# Reading a nanobody interface on a NigD-like protein

The target is a NigD-like C-terminal beta sandwich domain-containing protein from Bacteroidales: MKHVLGVAGYIFFLFLMSACGQEEEEINLTDFRYDIVTCRHDGVDLVFLRDDTTLLYPQSAVSSDLLPVDQRALIGYSPLGKIVDRQLSIVLQTSIKPVMTGDILSLSPGGAQELADDPLYLTSVWCSGGYVNLRYKIEYHDVSHMLTMIAVFPQNSADTLDLQLRHDTRGDAPGYYVSGYASFRLPRPLPPVVRVGINTSNLGGRRQFVFTEK

The starting binder is a nanobody: QVQLVESGGGVVQTGDSLMLSCTVSGHIFRNHDMGWFRQTPRKQREFVAAISKSGKSTIYGNSVKGRFTVSRDNAKNMVYLRMNSLKPEDTAVYFCAVPGPVVPSPNYVSSYLYWGQGTQVTVSS

The site comprises the target's loop from His141 to His145, strand residues including Met100, Tyr136, Ile138, Tyr140, Met146, Leu147 and Val178, and Arg170 in another loop. The binder's CDR1 and CDR2 meet the first loop, while CDR3 pairs with the target's backbone at His145 and Leu147. Numbering is sequential along each chain and follows no antibody scheme.

All structures and binding outcomes here are computed predictions, not measurements. The starting nanobody is our first working design.

## 1. Positions 33, 52 and 101

What happens with glutamate in place of the binder's Asp33, threonine in place of Ser52 and valine in place of Pro101?

Result: The variant is computed to be strongly unfavorable. Asp33 in CDR1 normally hydrogen-bonds to target Tyr140 and Ser144, Ser52 in CDR2 bonds to target Asp142, and Pro101 in CDR3 rests on target Val178. The variant cannot be placed reliably, and no single mutation can be blamed.

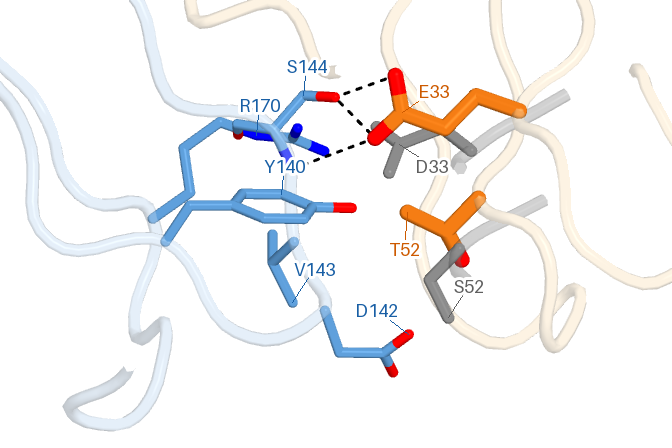
Glu33 and Thr52 (orange) and the old side chains (gray) appear with target Tyr140, Asp142 and Ser144 (blue). Only one of the repeated predictions is pictured each time, with dashes for its possible hydrogen bonds; the description keeps to bonds found in a majority of the models.

## 2. Position 106

How does tyrosine fare in place of Pro106 in CDR3?

Result: The calculation strongly disfavors it. Proline lies against target Met146 and Arg170; tyrosine trades Met146 for Ser144 and hydrogen-bonds to Arg170. Meanwhile, binder Asp33 loses its packing and Lys53 loses a backbone bond to target Asp142, which may outweigh the new bond.

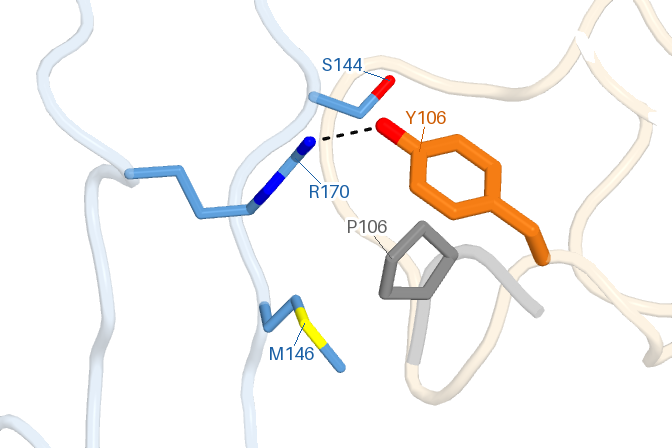
Tyrosine in place of Pro106 is shown with target Ser144, Met146 and Arg170.

## 3. Positions 99, 102 and 109

What about isoleucine in place of both Pro99 and Val102, with alanine in place of Val109, all in CDR3?

Result: This combination is computed to be unfavorable. Ile102 keeps valine's contacts with target Tyr136, Ile138, His145 and Leu147 and adds Met100, but the binder shifts. Its residue 99 still only grazes target Ser144, and 109 has no lasting contact either way. An added contact does not guarantee a gain.

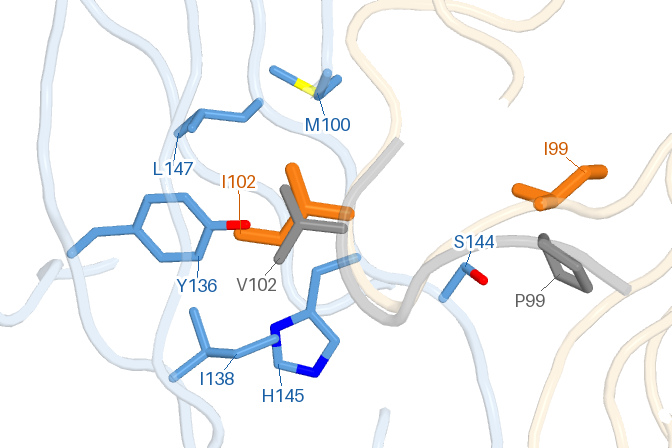
Ile99 and Ile102 appear with target Met100, Tyr136, Ile138, Ser144 and Leu147.

## 4. Position 102

What does serine do in place of Val102?

Result: It is disfavored by the calculation. Serine leaves valine's largely hydrophobic pocket for target Tyr140 and Val178, and in the shifted pose binder Gly100 and Pro101 lose their backbone hydrogen bonds. A small polar side chain probably anchors this stretch poorly.

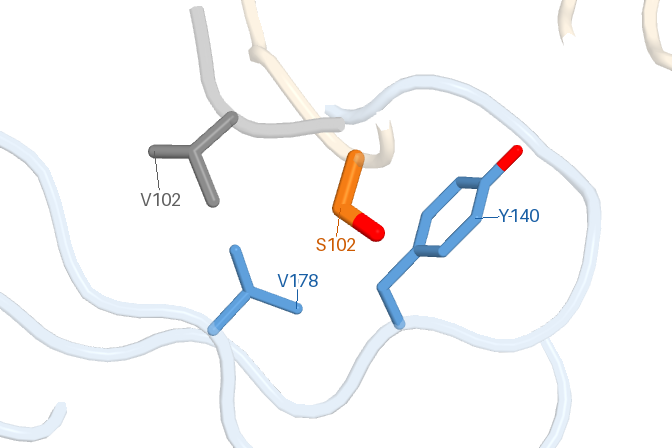
Ser102 appears with target Tyr140 and Val178, with the old binder overlaid on the new pose.

## 5. Position 33

How does the site respond to tryptophan in place of Asp33?

Result: The mutation is computed to be highly unfavorable, and no dependable pose emerges. The bulky ring probably cannot reproduce aspartate's compact hydrogen bonding to target Tyr140 and Ser144.

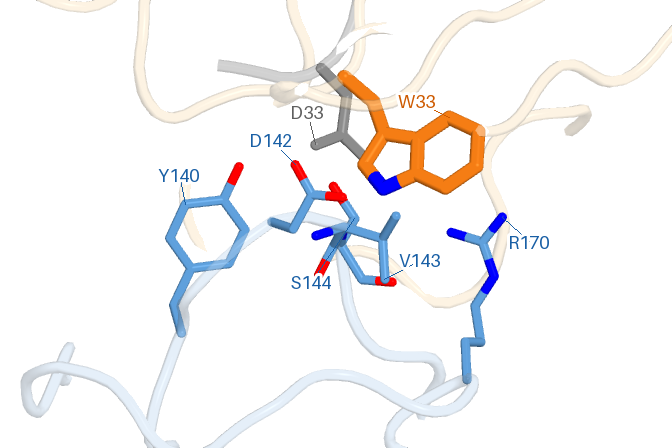
Trp33, overlaid on the earlier pose, appears with target Tyr140, Val143 and Ser144.

## 6. Positions 31, 54 and 101

What follows from tryptophan in place of Asn31, asparagine in place of Ser54 and leucine in place of Pro101?

Result: Together they are strongly disfavored by the calculation. Asn31 in CDR1 only brushes target Tyr140, whereas Ser54 in CDR2 hydrogen-bonds to target Asp142 and Pro101 touches target Val178. The variant has no trustworthy pose, and the three effects cannot be separated.

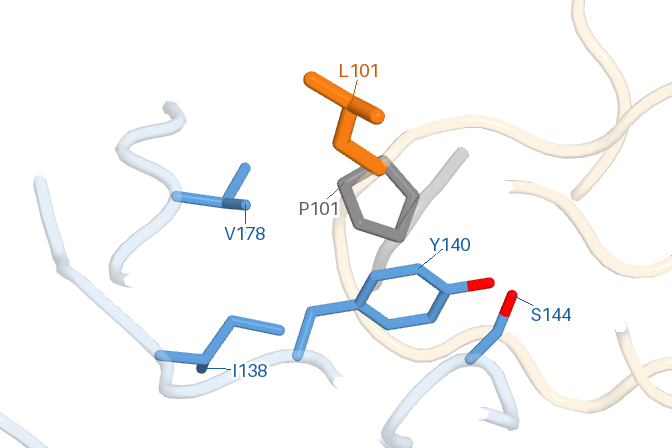
Leu101, overlaid on the earlier pose, appears with target Ile138, Tyr140 and Val178.

## 7. Position 101

What of phenylalanine in place of Pro101?

Result: This mutation is computed to be very unfavorable. Proline's backbone bond to target His145 and contact with Val178 disappear, leaving phenylalanine skimming target Pro98. The binder shifts and its Asp33 loses contacts, suggesting that the rigid aromatic ring does not fit the original site.

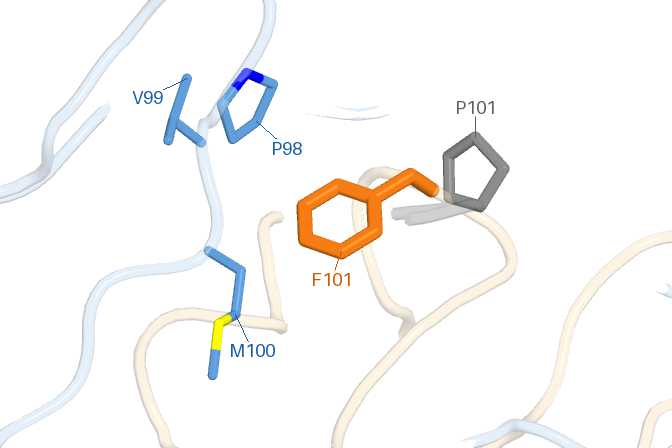
Phe101 appears with target Pro98, Val99 and Met100, with the old binder overlaid on the new pose.

## 8. Positions 31, 100 and 101

What if phenylalanine in place of Pro101 comes with arginine in place of Asn31 and serine in place of Gly100?

Result: The calculation disfavors the set relative to the working design. The pose shifts, and none of the new residues keeps a steady hold on the target. Losing the backbone bonds from positions 100 and 101 to target Ser144 and His145 plausibly contributes.

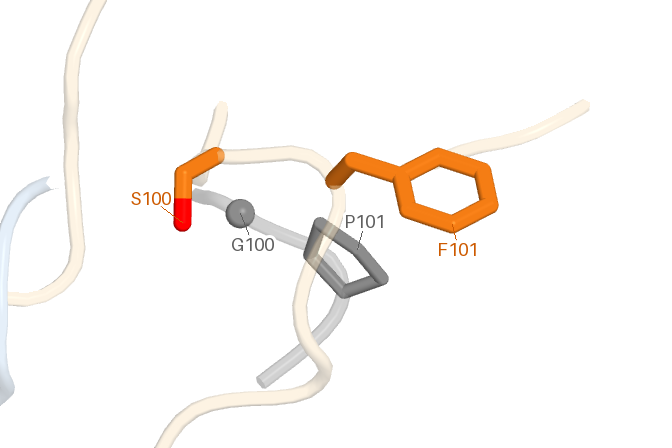
Ser100 and Phe101 are shown with the old binder overlaid on the new pose.

## 9. Positions 33, 54 and 103

How do glutamine in place of Asp33, arginine in place of Ser54 and tryptophan in place of Val103 fare?

Result: They are computed to be strongly unfavorable, with no reliable pose. All three original residues make hydrogen bonds, Val103 through its backbone to target His145 and Leu147. Larger side chains could disturb any of these attachments.

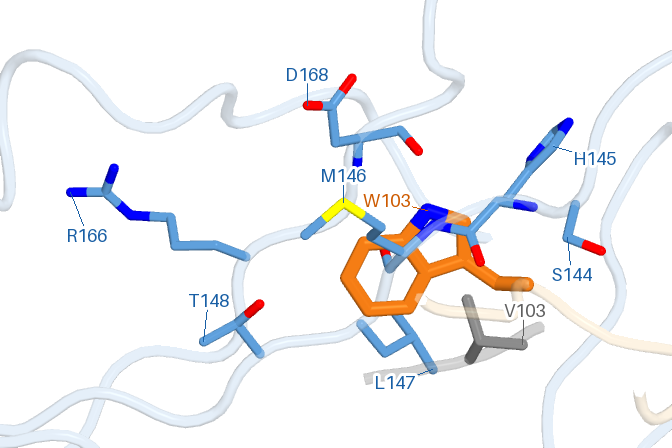
Trp103, overlaid on the earlier pose, appears with target His145, Met146 and Leu147.

## 10. Position 102

What would you expect from leucine in place of Val102?

Result: Leucine is heavily disfavored by the calculation. It is hydrophobic like valine, so the pocket at target Tyr136, Ile138 and Leu147 may select for size and shape too. There is no credible pose to confirm this.

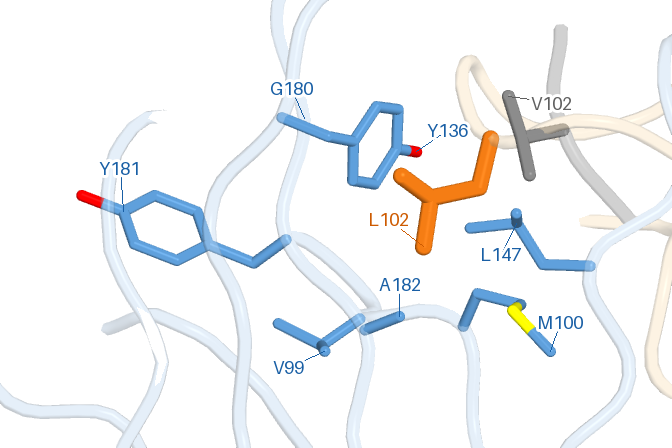
Leu102, overlaid on the earlier pose, appears with target Met100, Tyr136 and Leu147.

## 11. Positions 102, 103 and 104

And leucine in place of both Val102 and Pro104, with threonine in place of Val103?

Result: This variant is also computed to be strongly unfavorable. It alters the pocket residue, its backbone-paired neighbor and the proline resting on target Met100, and cannot be placed with confidence. Leu102 is damaging alone, so we learn little about the other two.

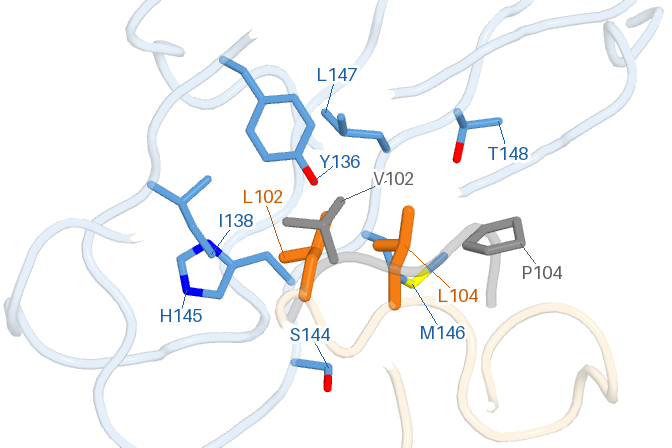
Leu102 and Leu104, overlaid on the earlier pose, appear with target Tyr136, Ile138 and Leu147.

## 12. Positions 30, 101 and 109

What happens with serine in place of Arg30, leucine in place of Pro101 and alanine in place of Val109?

Result: The variant is favored by the calculation, and all three mutations enter the working design. Leu101 preserves the backbone bond to target His145 and the contact with Val178, while also reaching Tyr140. Binder positions 30 (CDR1) and 109 make no lasting contact before or after. Leucine's added nonpolar packing is a plausible explanation, though no variant isolates it.

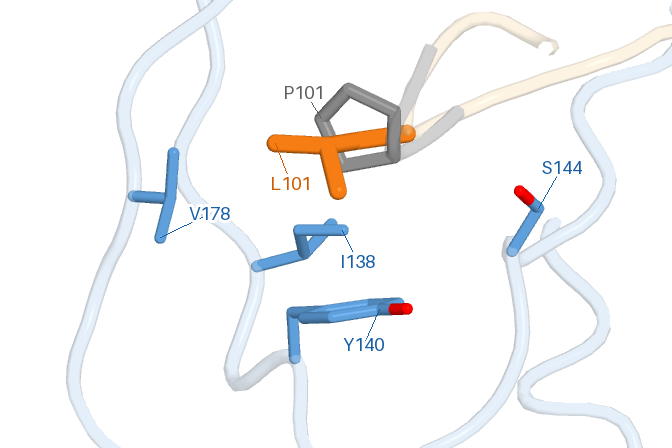
Leucine in place of Pro101 is shown with target Ile138, Tyr140 and Val178.

## 13. Position 102

How does proline behave in place of Val102?

Result: The calculation strongly disfavors it. The binder adopts a different pose, with proline touching target Val178 instead of Tyr136, Ile138 and Leu147. Its ring may impose a shape that neither the pocket nor the neighboring backbone pairing accepts.

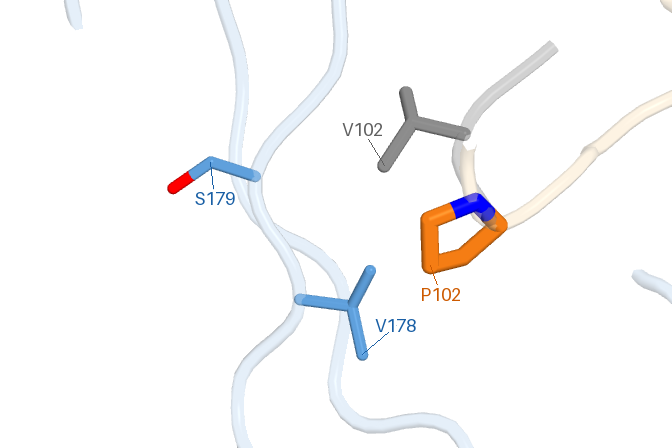
Pro102 appears with target Val178 and Ser179, with the old binder overlaid on the new pose.

## 14. Position 99

What does leucine do in place of Pro99?

Result: It is computed to be favorable and joins the working design. Leucine packs against target Ser144, which proline only grazes, and binder Ser52 gains contact with target Val143. In exchange, binder Val103 and Pro106 lose contact with target Ser144 and Arg170 respectively, and Asp33's backbone loses a bond to target Tyr140. Leucine's shape may matter, since isoleucine hardly reaches Ser144 in variant 3, albeit alongside other mutations.

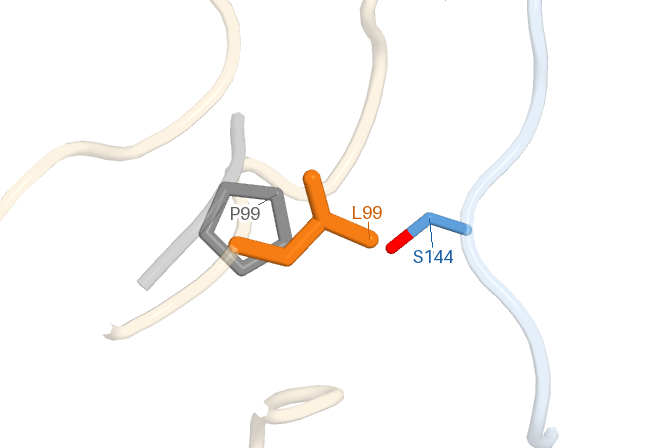
Leucine in place of Pro99 is shown with target Ser144.

## 15. Positions 52, 104 and 106

What about threonine in place of Ser52, valine in place of Pro104 and leucine in place of Pro106?

Result: The trio is strongly disfavored by the calculation and yields no reliable pose. Ser52 engages target Asp142 and Val143, while the prolines rest on target Met100 and Met146. Crowding in CDR2 or a loosened CDR3 could be responsible.

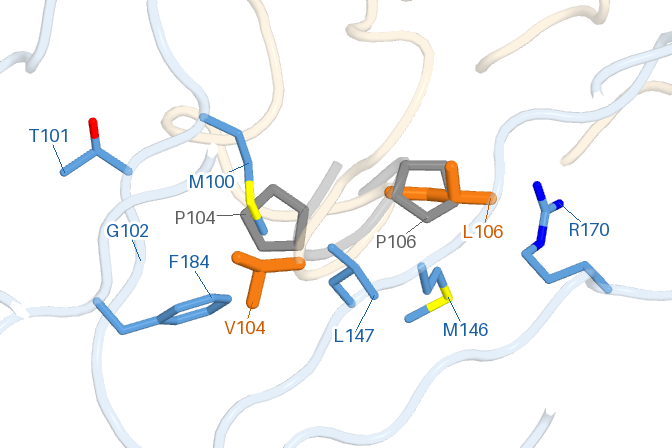
Val104 and Leu106 appear with target Met100, Met146 and Arg170.

## What this target wants

The best design is variant 14, carrying Ser30, Leu99, Leu101 and Ala109. It has a confidently predicted interface and is computed to be far more favorable than the start: QVQLVESGGGVVQTGDSLMLSCTVSGHIFSNHDMGWFRQTPRKQREFVAAISKSGKSTIYGNSVKGRFTVSRDNAKNMVYLRMNSLKPEDTAVYFCAVLGLVVPSPNYASSYLYWGQGTQVTVSS

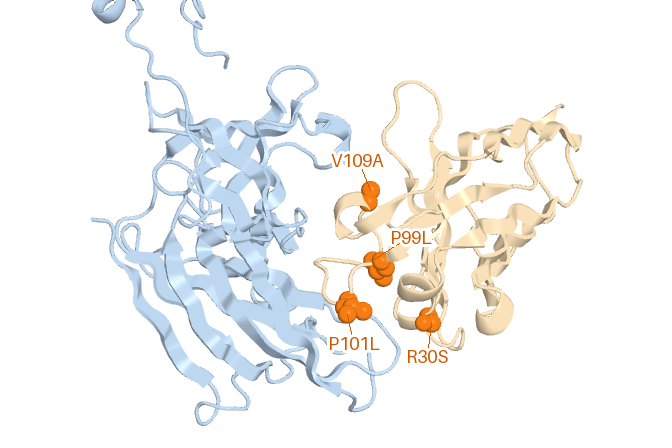
The final complex shows the target in pale blue and the binder in pale orange, with mutated side chains as orange spheres.

The predictions favor short polar side chains facing the target's loop: Asp33 for target Tyr140 and Ser144, and Ser52 and Ser54 which, with Lys53's backbone, hold target Asp142. The serines are only ever changed in combinations, so their requirements are less certain.

In CDR3, they favor preserving the backbone bonds from binder Gly100, Leu101 and Val103 to target Ser144, His145 and Leu147. Nonpolar packing surrounds these bonds, with leucines at 99 and 101, prolines at 104 and 106, and a compact valine at 102 against target Tyr136, Ile138 and Leu147.

They argue against large aromatics at binder positions 33, 101 and 106, against serine, leucine or proline at 102, and against new contacts that come at the price of shifting the binder.